# Fitting a nanobody to a MarR-type helix-turn-helix protein

A surface that mixes leucines with charged side chains poses a chemical problem. Covering the leucines is favorable, but covering their charged neighbors strips away water that a binder may have to replace with polar partners. The target here, an HTH MarR-type domain-containing protein, presented such a surface across helices, loops and strands. The binder was a 113-residue nanobody. All structures and binding effects described here were computed, and none was measured.

Target sequence: MTFDKTTSAGYLVNHMARLFAGALRDSVAELGLTPGTFPAMLELWAQDGLTQADLTRRLDIEQATMARTLARMQRDGLILRRPDPDDARRSLIYLTEHGRALHGPATDRAQQVNRRALAQLSPEERRAFINTAQRVIDALRPS

Starting nanobody: DVQLVESGGGLVQPGGSLRLSCAASESPVESYVNAWYRQGPGEQRELVAVILRTGYILYADSVKGRFTISRDNAKNMVYLLMSNLRPEDTAVYYCNRNEDEPWGQGTQVTVSS

The predicted pose of the binder on its target:
């Protein structure tokens, strides 16, 4: 089988990811967010009080990258750290009130990016795209 | 130590206006998120307005359209212009950055006939 980038899932998905990241960056920059911080914010908007290890595991990113991201988020006033009462060597990560207040505006802007990206698809095609993407992600995650 | 000093409070009639000031002693206001909070009698402190480093502004729904947050980088000041004040705006007002900094004394705003 000859490799053809125009039908390669990996090639196409990586290109799509760069375009999504650029659009998201432009859309949320005014809010002080980036494609790097946005996934961590999504996790914290859903569940506060997570550890760095929890976030690393949920997002499938390296520990050192997560540490740098969290340091930037703390400097920007998006999060607070508090000692873990069950393990003093760890901190629990909480949103500040400002970080919490960004949930609506940030997700509205991300949804606008998604609507633009998927504008040429029927509702059925959009649903299938999302479902298929989730299945591919699950297949690539380590067990 | 970063110290933020609130001023400009006072007694005002309903419908009146006040401008609160937040003076920062050592660090440029444009380098941080700056926010105003308030605490009424027996109540918890609540976020009122925030200005991000980018200049983007968020308001609590209860004050949207009546309050304006701003910053003056040359004077190193953050302001809250409060217009069309109501009795329920009565509170001690505080400025802070990321909730990690110590809270100041605040400035009392009382809206009463």
């Amino acid at each position: 089988m000859t490799f053809d980038k125009t039908t390669s899932a990996g090639y196409l998905v990586n290109h799509m990811a760069r375009l999504f990241a650029g659009a998201l960056r432009d859309s949320v920059a005014e809010l002080g967010l980036t494609p790097g911080t946005f996934p961590a914010m999504l996790e914290l908007w859903a569940q506060d009080g997570l550890t760095q290890a929890d976030l690393t595991r949920r997002l499938d990113i390296e520990q050192a990258t997560m540490a740098r991201t969290l340091a930037r988020m703390q400097r920007d006033g998006l999060i607070l750290r508090r000692p873990d009462p069950d393990d003093a060597r760890r901190s629990l990560i909480y949103l500040t009130e400002h970080g919490r207040a960004l949930h609506g505006p940030a997700t509205d802007r991300a949804q606008q990016v998604n609507r633009r990206a998927l504008a040429q698809l029927s509702p059925e095609e959009r649903r299938a795209f999302i479902n298929t993407a989730q299945r591919v992600i699950d297949a690539l995650r380590p067990s | 130590d970063v110290q933020l000093v609130e001023s400009g409070g006072g007694l005002v009639q309903p419908g009146g206006s006040l401008r609160l000031s937040c003076a920062a002693s050592e660090s440029p206001v444009e380098s941080y998120v700056n926010a105003w909070y308030r605490q009424g009698p027996g109540e918890q402190r609540e976020l009122v307005a925030v200005i991000l480093r980018t200049g983007y502004i968020l308001y609590a729904d209860s004050v949207k359209g009546r309050f304006t947050i701003s910053r003056d980088n040359a004077k190193n000041m953050v302001y809250l212009l409060m217009s069309n004040l109501r009795p329920e705006d009565t509170a001690v007002y505080y400025c802070n950055r990321n909730e990690d900094e110590p809270w100041g004394q605040g400035t009392q705003v009382t809206v009463s006939s």

Residues are numbered sequentially along each chain, with no antibody numbering scheme. Every change was made in the binder, and each candidate was built from the best design so far and compared with it.

## CDR2 against the helices

The first candidate combined T54H and Y56L, which were predicted to weaken binding greatly. In the starting design, binder T54 had rested against target E30 and hydrogen-bonded to its backbone, while binder Y56 covered target E30 and L31. The candidate had no reliable pose. Histidine may have fitted poorly in place of the small hydroxyl-bearing residue, or leucine may have been a poor substitute for a flat ring.

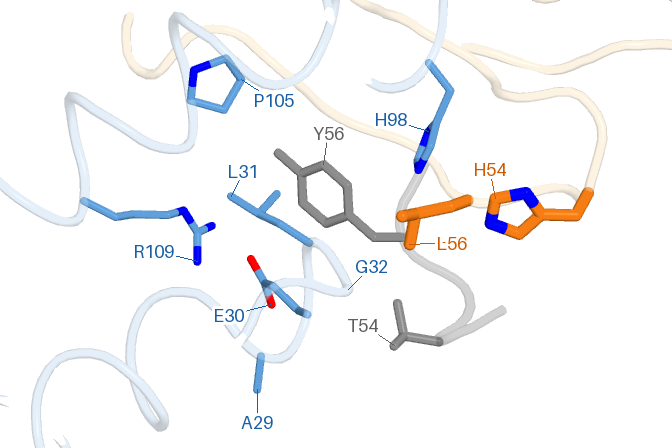
T54H and Y56L near target E30 and L31, with old side chains in gray, new ones in orange and target residues in blue. Here and below, any dashes link polar atoms that lie close in one sampled model; the text follows the consensus of the predictions, so the two can differ.

The pair V50S and L52W seemed to hurt predicted binding badly. Binder V50 and L52 had both touched target H98, and L52 also reached target L31. Serine offered less nonpolar surface and tryptophan demanded much more room. Either could explain why the model found no convincing placement.

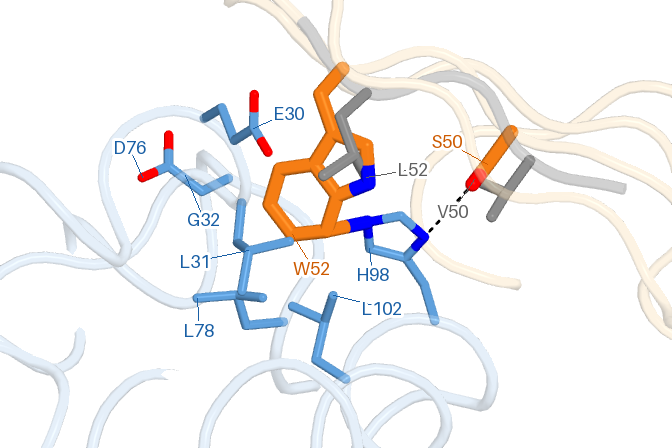
V50S and L52W beside target L31 and H98.

## CDR3 at the strands

Against the starting design, N98H with E99P raised predicted affinity, and both changes were carried forward. Binder N98 had only grazed the target, whereas the new histidine lay against target G77 and L80 and hydrogen-bonded to the backbone of I79. Proline kept the glutamate's contacts with target L80 and T96. It gave up a backbone hydrogen bond to target E97, but also removed a negative charge from beside that acidic residue. Better packing and less repulsion may both have contributed.

Elsewhere, binder L47 gained contact with target H98, and binder D100 left target L80. In this design, D100 formed a salt bridge with target R82.

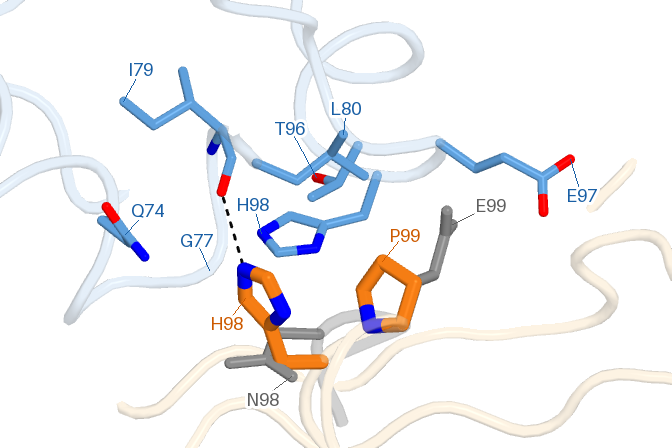
N98H and E99P among target G77, I79, L80, T96 and E97.

After V50F, H98Y and D100Y, the binder showed a large loss in predicted affinity. Three larger aromatic residues had replaced the valine against target H98, the histidine bonded to target I79 and the aspartate paired with target R82. No dependable pose emerged, so crowding and lost polar contacts could not be told apart.

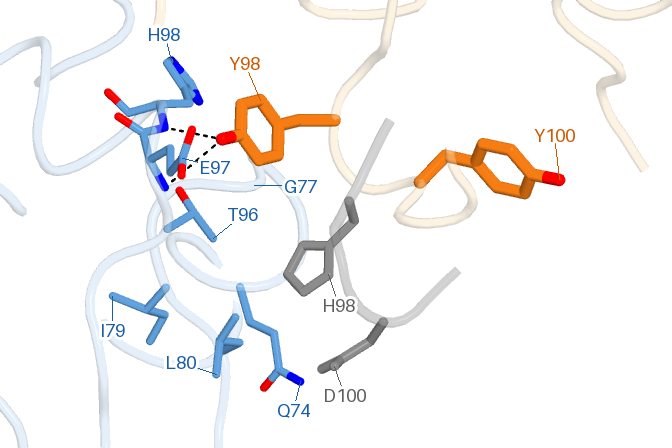
H98Y and D100Y near target G77, I79 and L80.

For Y56P with P99A, the computed verdict was strongly destabilizing for binding. Binder Y56 had covered target E30 and L31, and binder P99 had met target L80 and T96. The model could not settle on a complex. Both changes reduced side-chain surface, and adding one proline while removing another may have reshaped two loops.

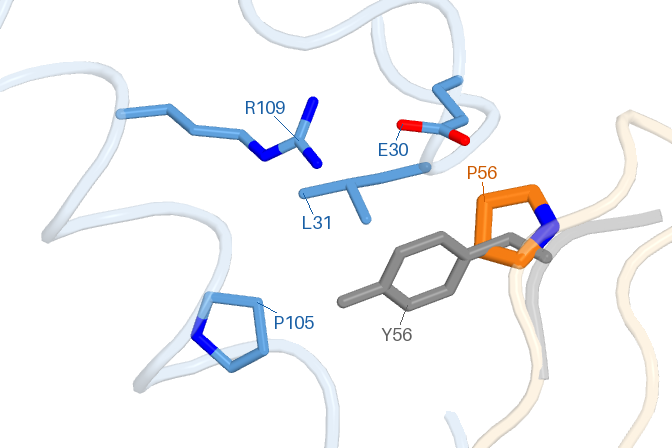
Y56P laid onto the earlier design's pose, near target E30 and L31.

When H98F and D100Y were applied, binding was predicted to weaken. Phenylalanine touched target T96 in place of G77 and L80, and its ring could not make the histidine's hydrogen bond to target I79. Tyrosine lost the salt bridge to target R82 and found no stable contact. Binder L47 also lost a backbone hydrogen bond to target E97. Aromatic bulk apparently did not make up for these polar interactions.

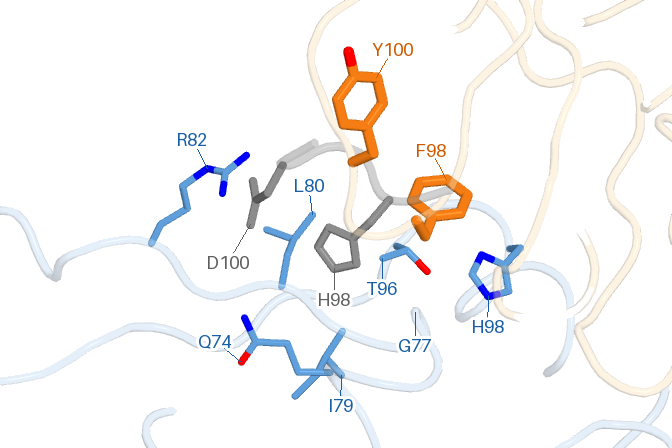
H98F and D100Y with target I79, L80, R82 and T96.

## CDR1 and CDR2 across the helical face

The combination of V33N, L52N and Y56V seemed to do severe harm to predicted binding. Binder V33 had contacted target H98, L52 had contacted target L31, and Y56 had spanned target E30 and L31. The candidate could not be placed with confidence. Two polar amides and a shortened side chain probably left too little nonpolar surface for this patch.

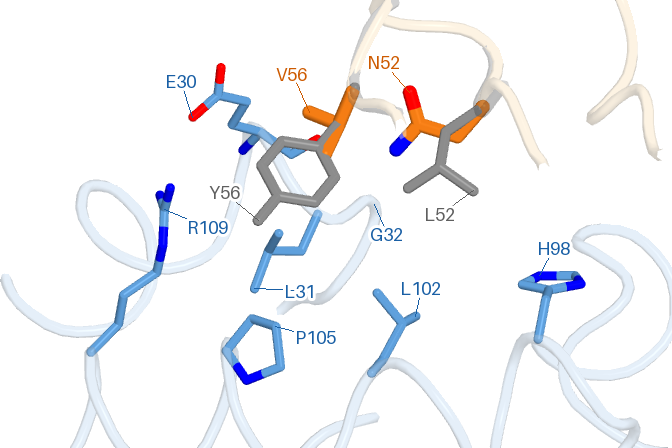
L52N and Y56V laid onto the earlier design's pose, near target E30, L31 and H98.

Relative to the best design so far, Y32W, L52I and R53W increased predicted affinity, and all three were kept. Binder Y32 had made no lasting contact, but tryptophan reached target R75, whose side chain can lie favorably against an aromatic ring. Isoleucine touched both target L31 and H98, where leucine had by then held only L31. Binder W53 traded the arginine's salt bridge with target D76 for packing against G32 and D76.

Binder L47 lost contact with target H98, and binder L58 with target A101. The new packing plausibly outweighed these losses, although no single change could be credited.

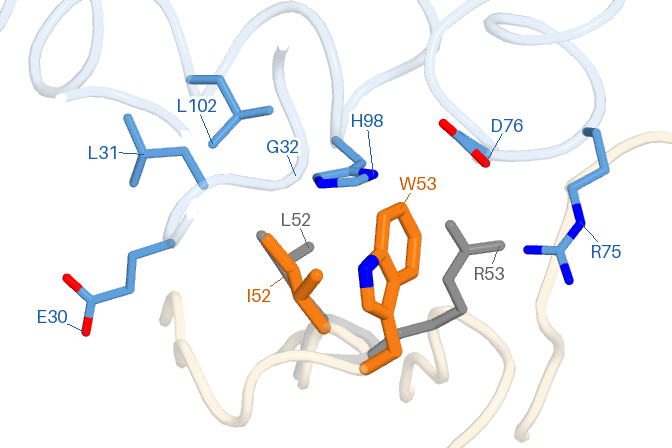
L52I and R53W near target L31, G32, D76 and H98.

## The CDR3 loop and the CDR2 flank

After R97G and D100N, predicted affinity fell steeply. Binder R97 had only brushed target G77, and glycine made no steady contact. Asparagine, similar to aspartate in size but uncharged, lost the salt bridge to target R82. Binder H98 also lost its hold on target I79 and L80, which suggested that the loop had shifted. New contacts from binder Y37 to target E97 and binder L58 to target A101 did not compensate.

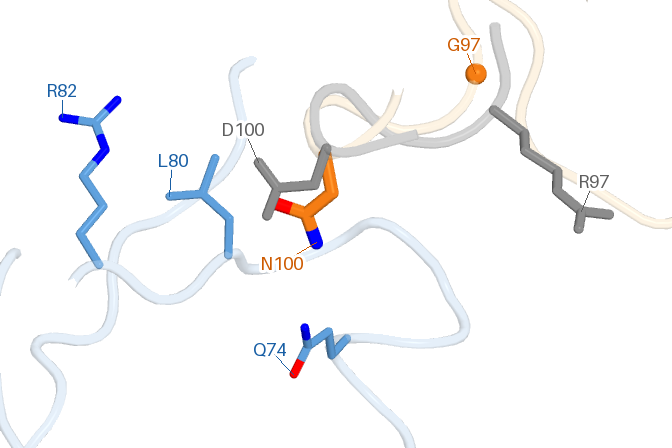
R97G and D100N near target Q74, L80 and R82.

The pairing of L58F and D100T was computed to be strongly destabilizing for binding. Phenylalanine met target H98 instead of the L102 that leucine had touched, while binder I52 lost its own contact with that histidine. Threonine rested on target L80 but could not pair with the charge of R82. Both the rearranged packing and the missing salt bridge were plausible costs.

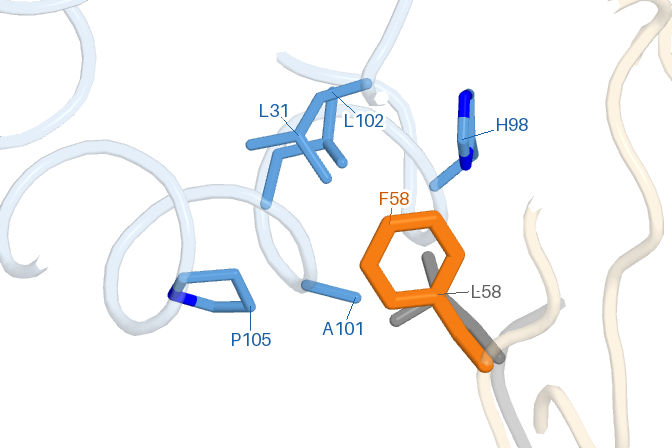
L58F beside target H98, A101 and L102.

With V50L and I52E applied, binding was expected to weaken drastically. Binder V50 had lain against target H98, and I52 against target L31 and H98. No trustworthy pose was found. Burying a carboxylate against a leucine is generally costly, and the longer side chain at binder position 50 may have added crowding.

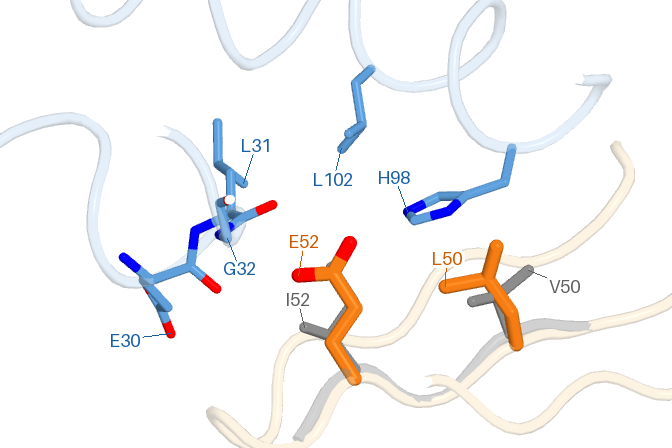
V50L and I52E laid onto the earlier design's pose, beside target L31 and H98.

Together, Y56W and D100T seemed to hurt predicted binding a great deal. Tryptophan preserved the tyrosine's contacts with target E30 and L31, but binder L58 moved from target L102 to A101, and binder I52 lost target H98. Threonine again exchanged the salt bridge to target R82 for contact with L80. That shared loss cast suspicion on D100T without clearing the larger ring.

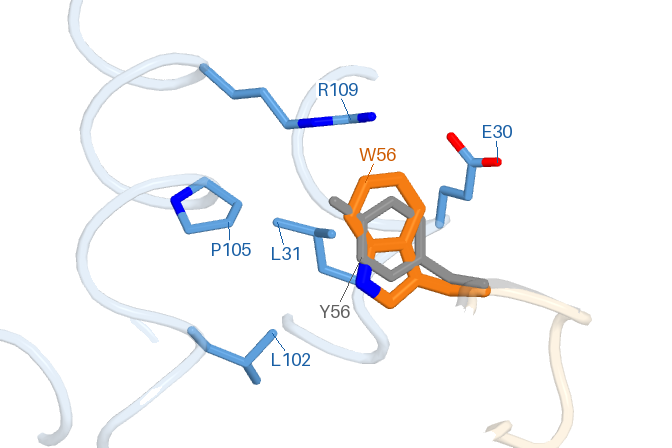
Y56W near target E30, L31 and L102.

Compared with the best design so far, P99Y and D100Q sharply lowered predicted affinity. Tyrosine touched target L80 as well as T96, where proline had by then held only T96. However, glutamine lost the salt bridge to target R82 and merely skimmed Q74, and binder H98 lost its contacts with target I79 and L80. One residue's added contact may thus have come at its neighbor's expense.

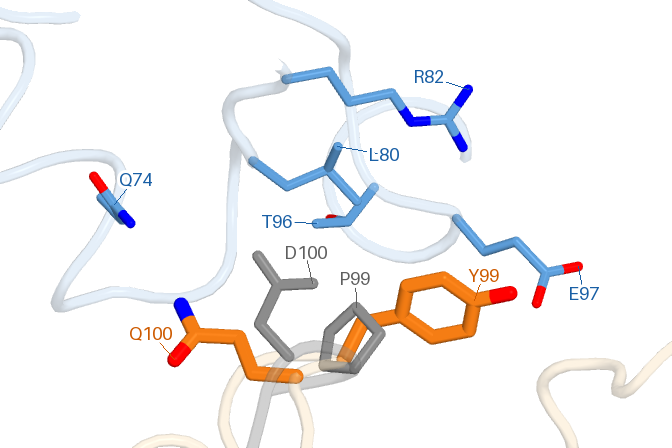
P99Y and D100Q among target Q74, L80, R82 and T96.

After Y56P and D100A, the binder showed a major loss in predicted affinity. The changes removed both the ring over target E30 and L31 and the charge facing target R82. The pose became too uncertain to interpret, perhaps because two separate parts of the interface were weakened at once.

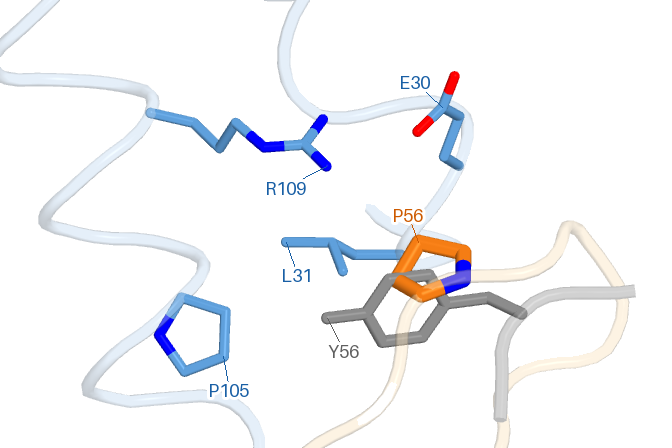
Y56P near target E30 and L31.

For Y56I with L58K, the model's verdict was heavily destabilizing for binding. Isoleucine replaced the ring over target E30 and L31, and lysine put a charge where leucine had met target L102. No credible complex resulted. A branched side chain may have covered the surface poorly, and the lysine may have been costly to bury.

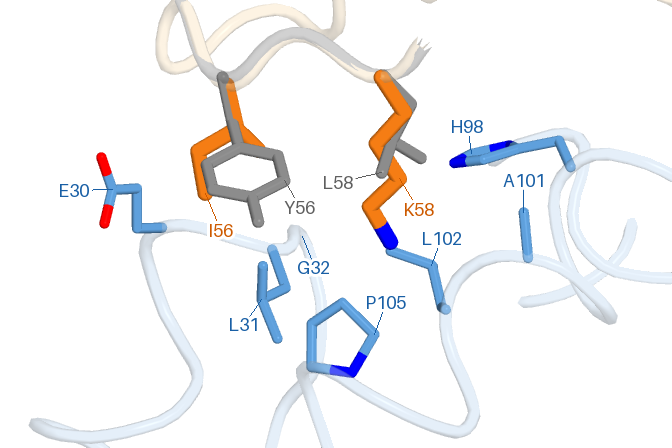
Y56I and L58K laid onto the earlier design's pose, near target E30, L31 and L102.

## The CDR1 edge

When W32Y, V33T and I52L were applied, binding was predicted to weaken. Tyrosine failed to keep the tryptophan's contact with target R75. Threonine only grazed target D76 and H98, where valine had packed against H98. Leucine retained both of the isoleucine's contacts, so the two CDR1 changes were the likelier causes.

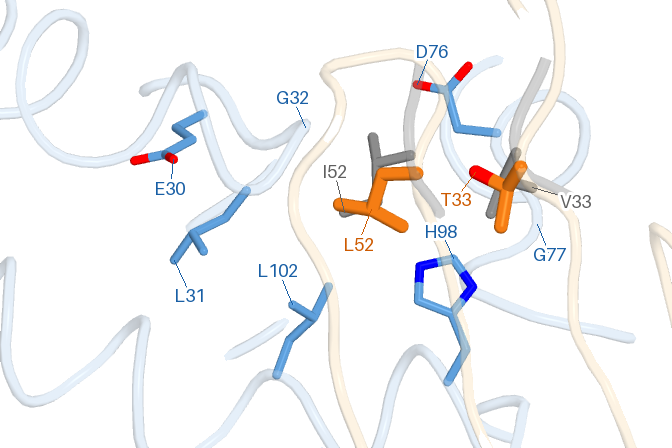
V33T and I52L near target L31, D76 and H98.

The pair V33S and I57T seemed to help predicted binding, and both changes were kept. Serine made only glancing contact with target D76 and H98, giving up the valine's packing, and binder I52 also lost target H98. Neither residue at binder position 57 touched the target steadily. The contacts did not explain this gain. They did suggest that packing from position 33 was dispensable, making W32Y the stronger suspect in the preceding candidate.

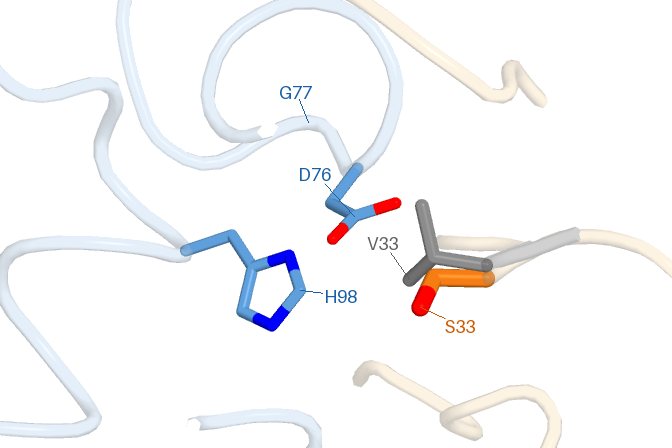
V33S beside target D76, G77 and H98.

## The whole interface

The best design overall carried Y32W, V33S, L52I, R53W, I57T, N98H and E99P. It was predicted to bind far better than the starting nanobody, with a confidently modelled interface.

Final nanobody: DVQLVESGGGLVQPGGSLRLSCAASESPVESWSNAWYRQGPGEQRELVAVIIWTGYTLYADSVKGRFTISRDNAKNMVYLLMSNLRPEDTAVYYCNRHPDEPWGQGTQVTVSS

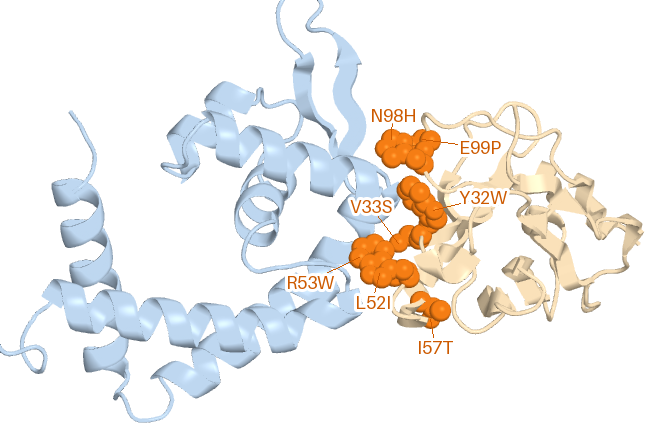
The final complex, with the target in pale blue, the binder in pale orange and side chains that differ from the start as orange spheres.

Because changes always came in groups, the preferences at single positions remained inferences. On the helical face, the predictions favored modest aliphatic side chains: binder V50 against target H98, isoleucine or leucine at 52 against target L31, and L58 against target L102. Binder T54 and Y56 held target E30 with a backbone hydrogen bond and an aromatic ring, and framework L47 held target E97. Binder W32 and W53 added broad surfaces over target R75, G32 and D76.

At the strands, the predictions favored a hydrogen-bonding histidine at binder position 98 facing target I79 and L80, a compact proline at 99 beside target T96, and an aspartate at 100 paired with target R82. They argued against extra bulk or polarity at binder positions 50, 52 and 58, replacing Y56, placing an acid at 99 beside target E97, and giving up the negative charge at 100.